Side-chain changes in a minibinder for the SurA PpiC domain

Target, the PpiC domain of the chaperone SurA from Bordetella bronchiseptica: PAMLVLAQILVRVPEGSSPDQVAALRKKAEGLLARAKKGDDFASLAAANSDGPEALQGGMMGARPLDGWPDLFVKAAGSLSAGQVSGLVQSGNGFHILKVVD

Starting binder, 92 residues: SMSREELIAEAIELREKMNFYIQQFENAMKNFDYNEKMLGEQLKEAGGDKKKSKTLKKYLKAVKESKKDAEKDFKEDYGEASKKLDETLKQL

The predicted pose of the binder on its target:
Amino acid sequence: PAMLVLAQILVRVPEGSSPDQVAALRKKAEGLLARAKKGDDFASLAAANSDGPEALQGGMMGARPLDGWPDLFVKAAGSLSAGQVSGLVQSGNGFHILKVVD
Amino acid sequence: SMSREELIAEAIELREKMNFYIQQFENAMKNFDYNEKMLGEQLKEAGGDKKKSKTLKKYLKAVKESKKDAEKDFKEDYGEASKKLDETLKQL
Repeated sequence: PAMLVLAQILVRVPEGSSPDQVAALRKKAEGLLARAKKGDDFASLAAANSDGPEALQGGMMGARPLDGWPDLFVKAAGSLSAGQVSGLVQSGNGFHILKVVD
Repeated sequence: SMSREELIAEAIELREKMNFYIQQFENAMKNFDYNEKMLGEQLKEAGGDKKKSKTLKKYLKAVKESKKDAEKDFKEDYGEASKKLDETLKQL
């Protein structure tokens, strides 16, 4: 089956955050997205800024078949080419920026 | 024009926002410090592995740059909220 290799930058949104607090964290995530799309090194951005557990590994989450990823990740990144970065993806954990590694 | 009750509510909201900015900044600084420490240790453990060392040094540079960006963002965001709070309190 087709494999999708993703890396992420996660900006965590704590449970119970107010609308204003969510807006501030969205602004942080949007700044990181702009840098990633401008060509800043994604792995370096993740190592410095990501709240995800894979941050110090450059954001690498690994390879999975498409049905091994959450649907919202596939919707955001599944049609992207290697090297491309998704738009901002909001989950219950916060805001994700996804890169198709391979 | 805002009522006294509306001004008090706005002041409380601005103080809560300022406290949130402080907490987020302090947490970010702790994470940057931790990441610098862990990357530094990984760099020492890489020994003569030139490829791994180059990657880790790149990550360390990115952490330092992000720390500066976070300091700038905090100064701007906290300062804006503080200014609005001063203006609100002057109306009371």

The binder's two helices face a largely helical site. The target offers small side chains at A43, S44, A47 and A48, a loop leucine at L56, and polar or charged groups including D20, K27, R35, D41, N49 and D51.

All structures and binding outcomes here are computational estimates, not measurements. Each step mutates the template, meaning the best design so far, and is compared with it.

What does K58->H do in the binder's second helix? Prediction: the variant is expected to bind worse. Lysine forms a salt bridge with target D41, which a shorter, mostly uncharged histidine is poorly suited to replace. However, the variant cannot be placed reliably, so the cause is uncertain.

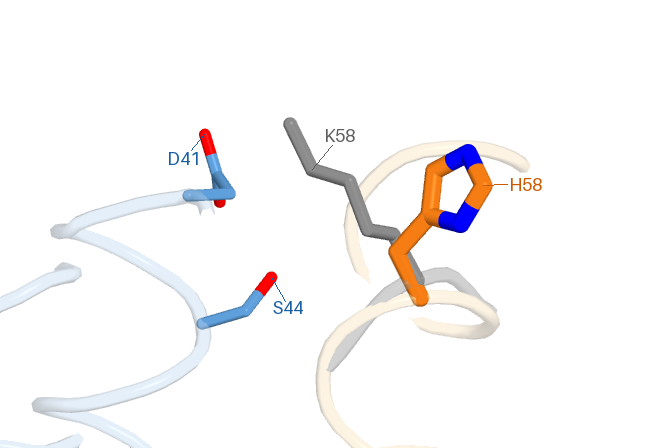
K58->H near target D41 and S44, with the old side chain gray, the new one orange and target residues blue. The close-ups each come from a single predicted structure, whose polar contacts are dashed; the text follows the consensus of the predictions, so the two can differ.

How does K17->G fare in the first helix? Prediction: it is expected to be neutral, and the template stays. Neither residue makes a consistent target contact, so the interface probably has little to lose.

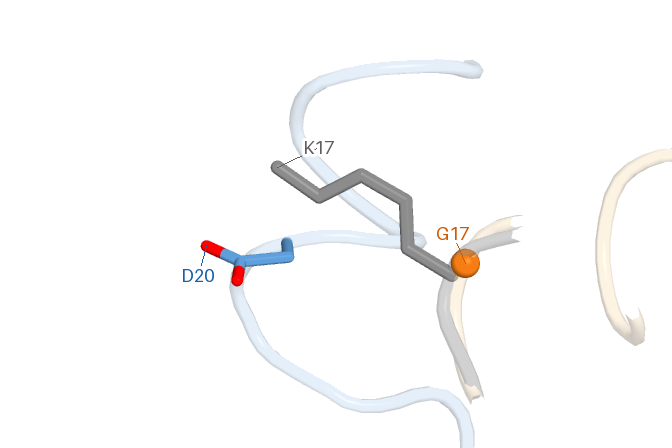
K17->G near target D20.

What follows from N35->F, in the first helix? Prediction: computed affinity falls sharply. Asparagine hydrogen-bonds to the backbone of target A47 and rests against target L56. Phenylalanine is bulkier and cannot make that bond, a plausible explanation, although no dependable complex emerges.

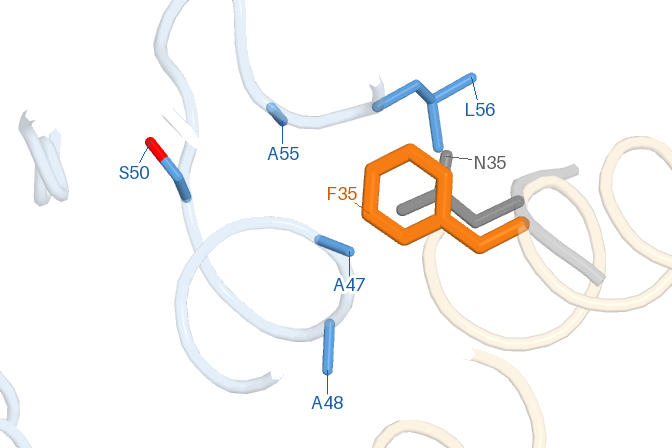
N35->F near target A47, A48 and L56.

And A62->F, in the second helix? Prediction: it is expected to be deleterious. Alanine sits against target S44, where a large ring probably lacks room. The variant's position on the target is uncertain.

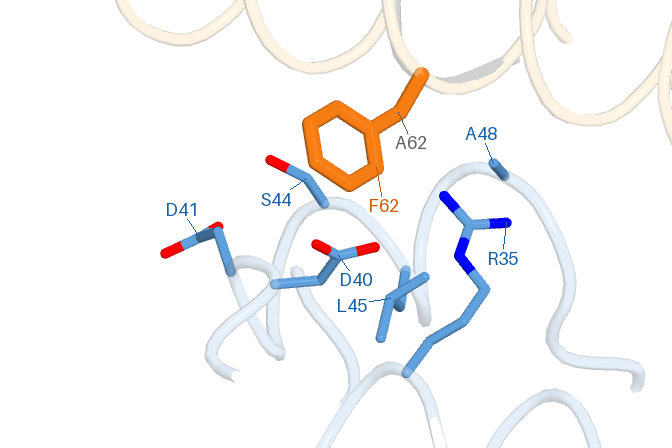
A62->F near target D41, S44 and L45.

What about S66->N, one turn further along? Prediction: the variant is expected to bind far worse. Serine hydrogen-bonds to target N49. The longer asparagine may disturb nearby polar contacts, but there is no trustworthy bound structure to show this.

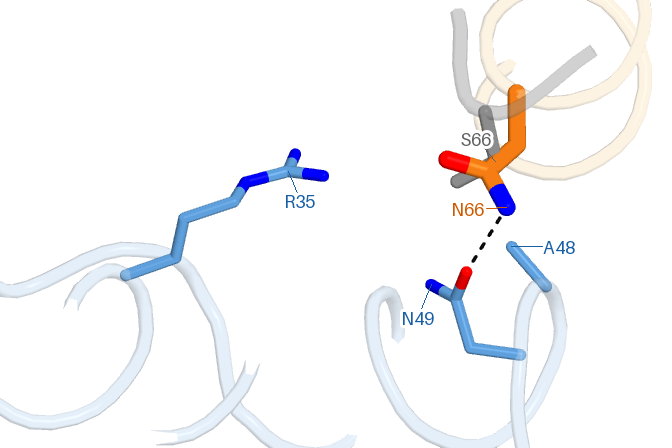
S66->N near target R35, A48 and N49.

How does the binder respond to N35->W? Prediction: the mutation is expected to be very harmful. No clear binding arrangement is found. Like phenylalanine, tryptophan may be too large for the place asparagine occupies between target A47 and L56.

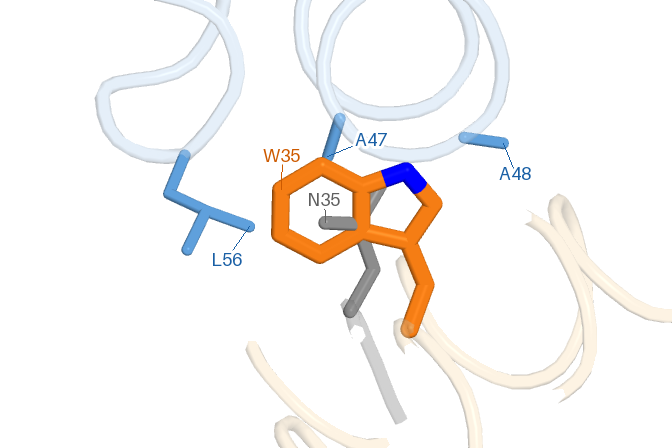
N35->W near target A47, A48 and L56.

What happens with K58->L? Prediction: it is expected to be harmless, though it is not kept. Leucine gives up the salt bridge and only grazes target D41 and S44. The bridge therefore seems dispensable, and its loss alone cannot explain the histidine result.

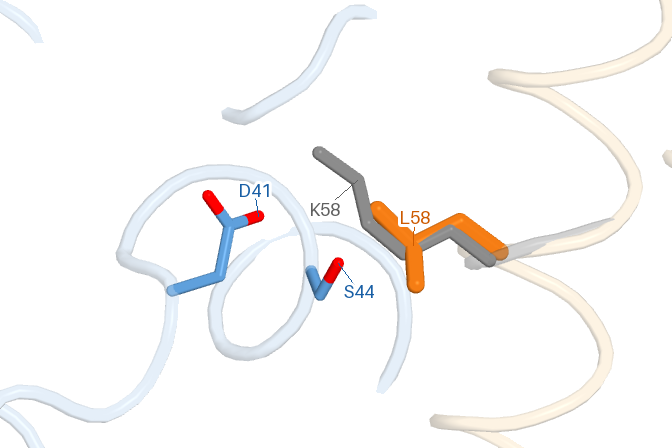
K58->L near target D41 and S44.

What does E13->R do, early in the first helix? Prediction: computed affinity rises greatly, and R13 joins the template. Glutamate puts a negative charge near the negative target D20, whereas arginine lies against D20 and forms a salt bridge. Turning repulsion into attraction probably explains the gain.

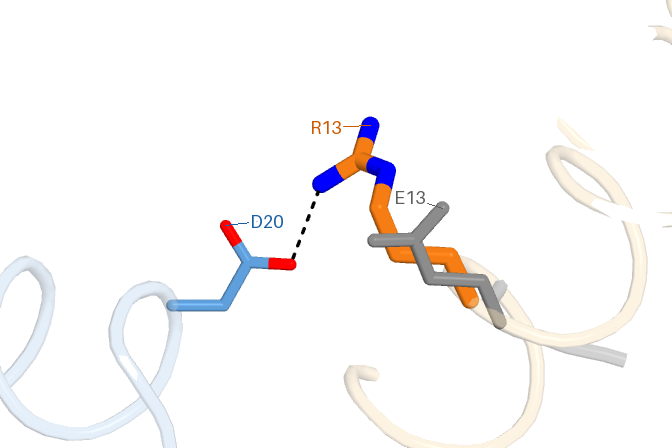
E13->R near target D20.

How do N35->V and Y59->M fare together, one in each helix? Prediction: the pair is expected to bind worse. Valine still touches target L56 but loses the backbone bond to A47. Methionine reaches target A43 and S44, missing tyrosine's contacts with A47 and G58. Elsewhere, binder F32 settles against target A48 while binder L39 leaves target L56. Either mutation could be responsible.

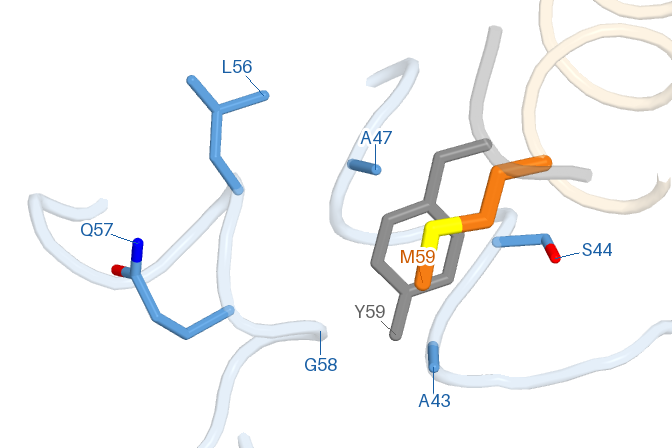
Y59->M near target A43, S44, A47 and G58.

What about N35->Y with M38->I, both in the first helix? Prediction: modelled affinity drops steeply. Tyrosine keeps asparagine's contact with target L56 but not its bond to A47, and the shorter, branched isoleucine only brushes L56, where methionine packs. Both losses may contribute.

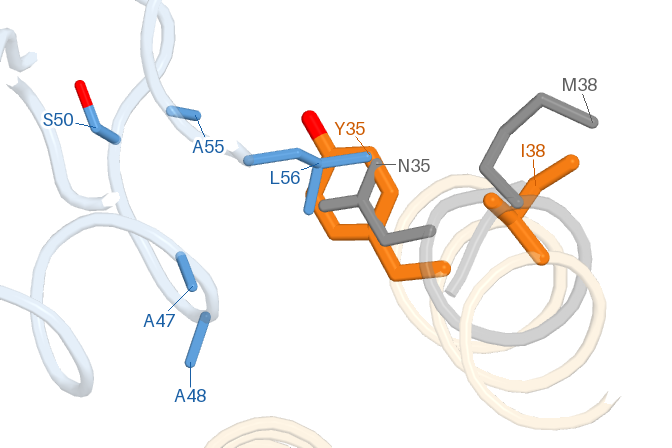
N35->Y and M38->I near target A47 and L56.

What comes of Y59->L alone? Prediction: it is expected to be strongly deleterious. Leucine retains target A43 and A47 but loses S44 and G58. Three polar links also disappear, from binder S66, D69 and D77 to target N49, R35 and K27 respectively. Tyrosine's broad ring may seat the whole second helix by covering this patch of small residues.

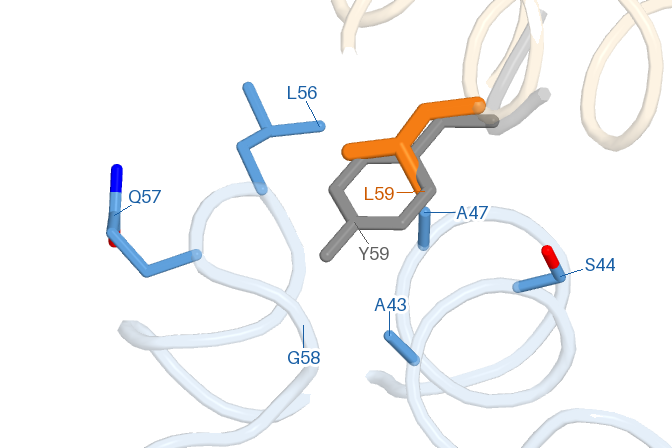
Y59->L near target A43, S44, A47 and G58.

How does M38->R compare with the template? Prediction: computed affinity is about unchanged, and methionine stays. Both side chains lie against target L56, suggesting that arginine's long carbon stem can stand in for methionine.

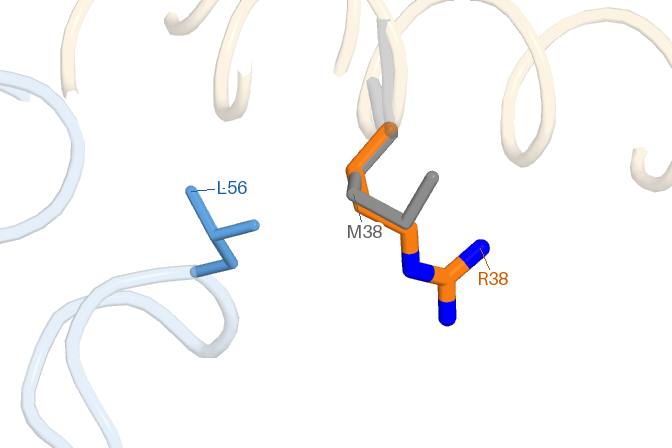
M38->R near target L56.

What do F20->V and N35->M do together in the first helix? Prediction: the variant is expected to bind much worse. Valine is smaller than the ring that covers target Q21 and L25, and methionine cannot donate asparagine's hydrogen bond to target A47. The complex is too uncertain to confirm either explanation, and the two effects cannot be separated.

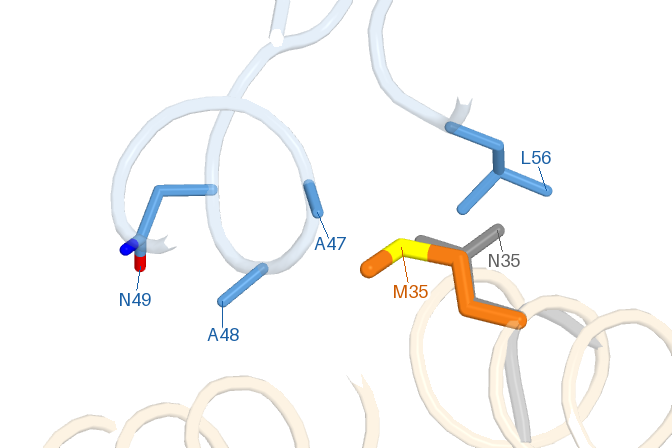
N35->M near target A47, A48 and L56, with the variant overlaid on the template's pose.

And N35->D? Prediction: it is expected to be very harmful. No reliable placement is found, but the chemistry is suggestive. Aspartate nearly matches asparagine in shape, yet brings a negative charge and no donor for the backbone carbonyl of target A47. Suitable size alone appears insufficient here.

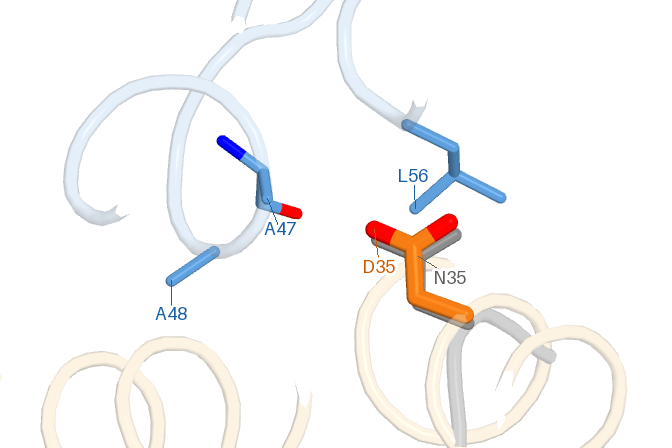
N35->D near target A47, A48 and L56, with the variant overlaid on the template's pose.

What happens when S66->N comes with K90->D, near the second helix's end? Prediction: computed affinity falls. Asparagine keeps serine's hydrogen bond to target N49, adds one to R35 and touches A48, but binder D69 loses its salt bridge with target R35. Position 90 has no lasting contact before or after. Given its earlier result alone, S66->N is the likelier cause.

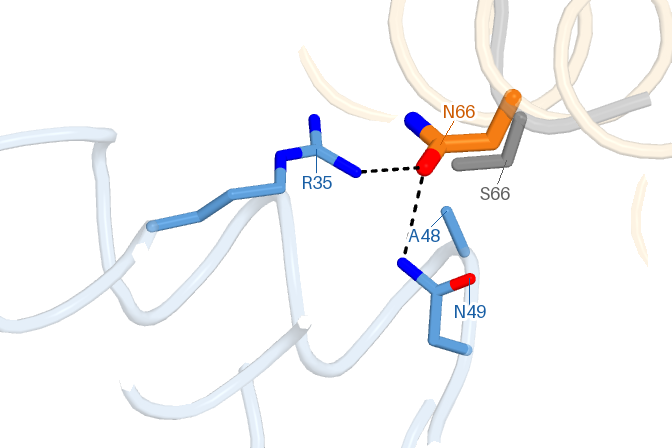
S66->N near target R35, A48 and N49.

What about S66->Y? Prediction: the variant is expected to bind worse. Tyrosine trades serine's hydrogen bond to target N49 for one to D40 and lies against R35, L45, A48 and N49. Binder F32 also gains contact with target A48. These added contacts do not explain the decline.

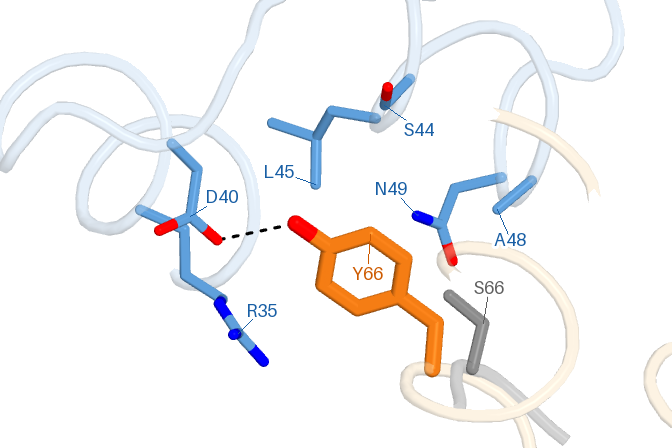
S66->Y near target R35, D40, L45 and N49.

How does F32->K fare in the first helix? Prediction: it is expected to be highly beneficial, and K32 enters the template. Phenylalanine only skims target A48, while lysine hydrogen-bonds to the A48 backbone and to N49. A flexible donor seems to suit these polar groups better than a ring, even though binder S66 loses its own bond to target N49.

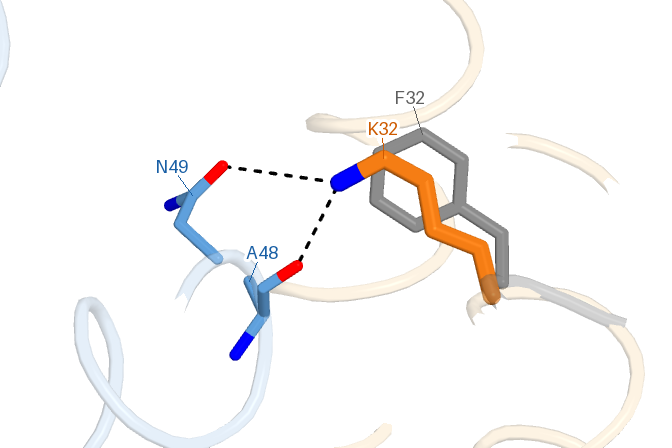
F32->K near target A48 and N49.

What follows from K17->L with N31->K, both in the first helix? Prediction: the pair is expected to be helpful, and both are kept. Neither original residue contacts the target consistently. K31 now forms a salt bridge with target D51, L17 lightly touches target D20, and binder N35 regains its backbone bond to target A47, which is not steady in the preceding template. The salt bridge is a plausible contributor, but neither mutation is tested alone.

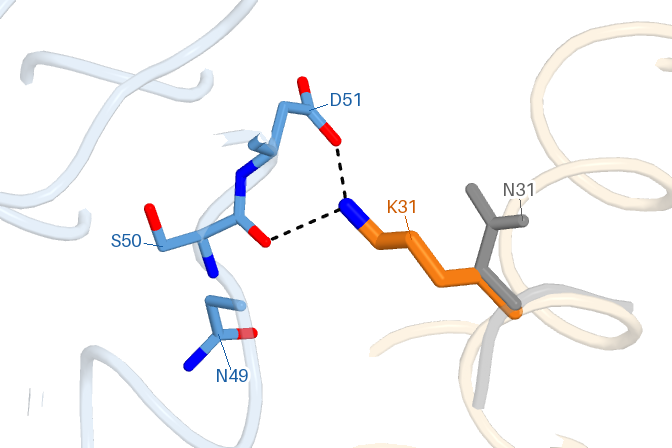
N31->K near target N49, S50 and D51.

The best design overall carries E13->R, K17->L, N31->K and F32->K. Its interface is modelled with confidence, and it is predicted to bind far better than the start.

Final sequence: SMSREELIAEAIRLRELMNFYIQQFENAMKKKDYNEKMLGEQLKEAGGDKKKSKTLKKYLKAVKESKKDAEKDFKEDYGEASKKLDETLKQL

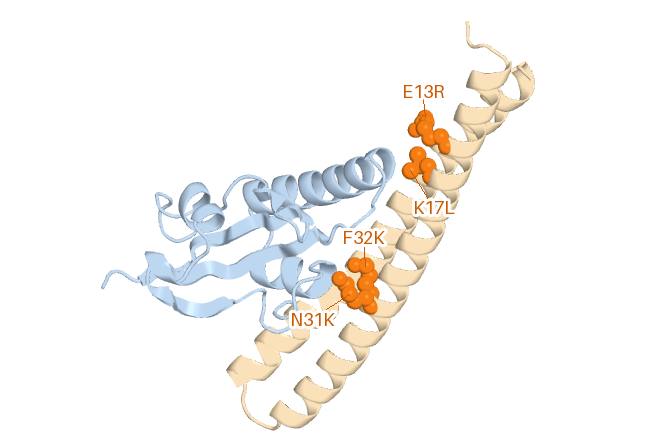
The final complex, with the target pale blue, the binder pale orange and side chains that differ from the start as orange spheres.

Against this target, the predictions favor positive side chains along the binder's first helix: arginine at 13 opposite target D20, lysine at 32 donating hydrogen bonds to target A48 and N49, and probably lysine at 31 beside target D51. They favor keeping asparagine at 35 for the backbone of target A47, tyrosine at 59 over the target's small side chains, and small residues at 62 and 66.

Binder F20, M38, L39 and V63 supply further packing, while D69 and D77 pair with target R35 and K27, though their individual importance is not established. Binder position 38 tolerates arginine, and 58 tolerates leucine but not histidine. The predictions argue against a negative charge facing target D20, replacing binder N35 or Y59, and adding bulk at 62 or 66, even when it brings more contacts.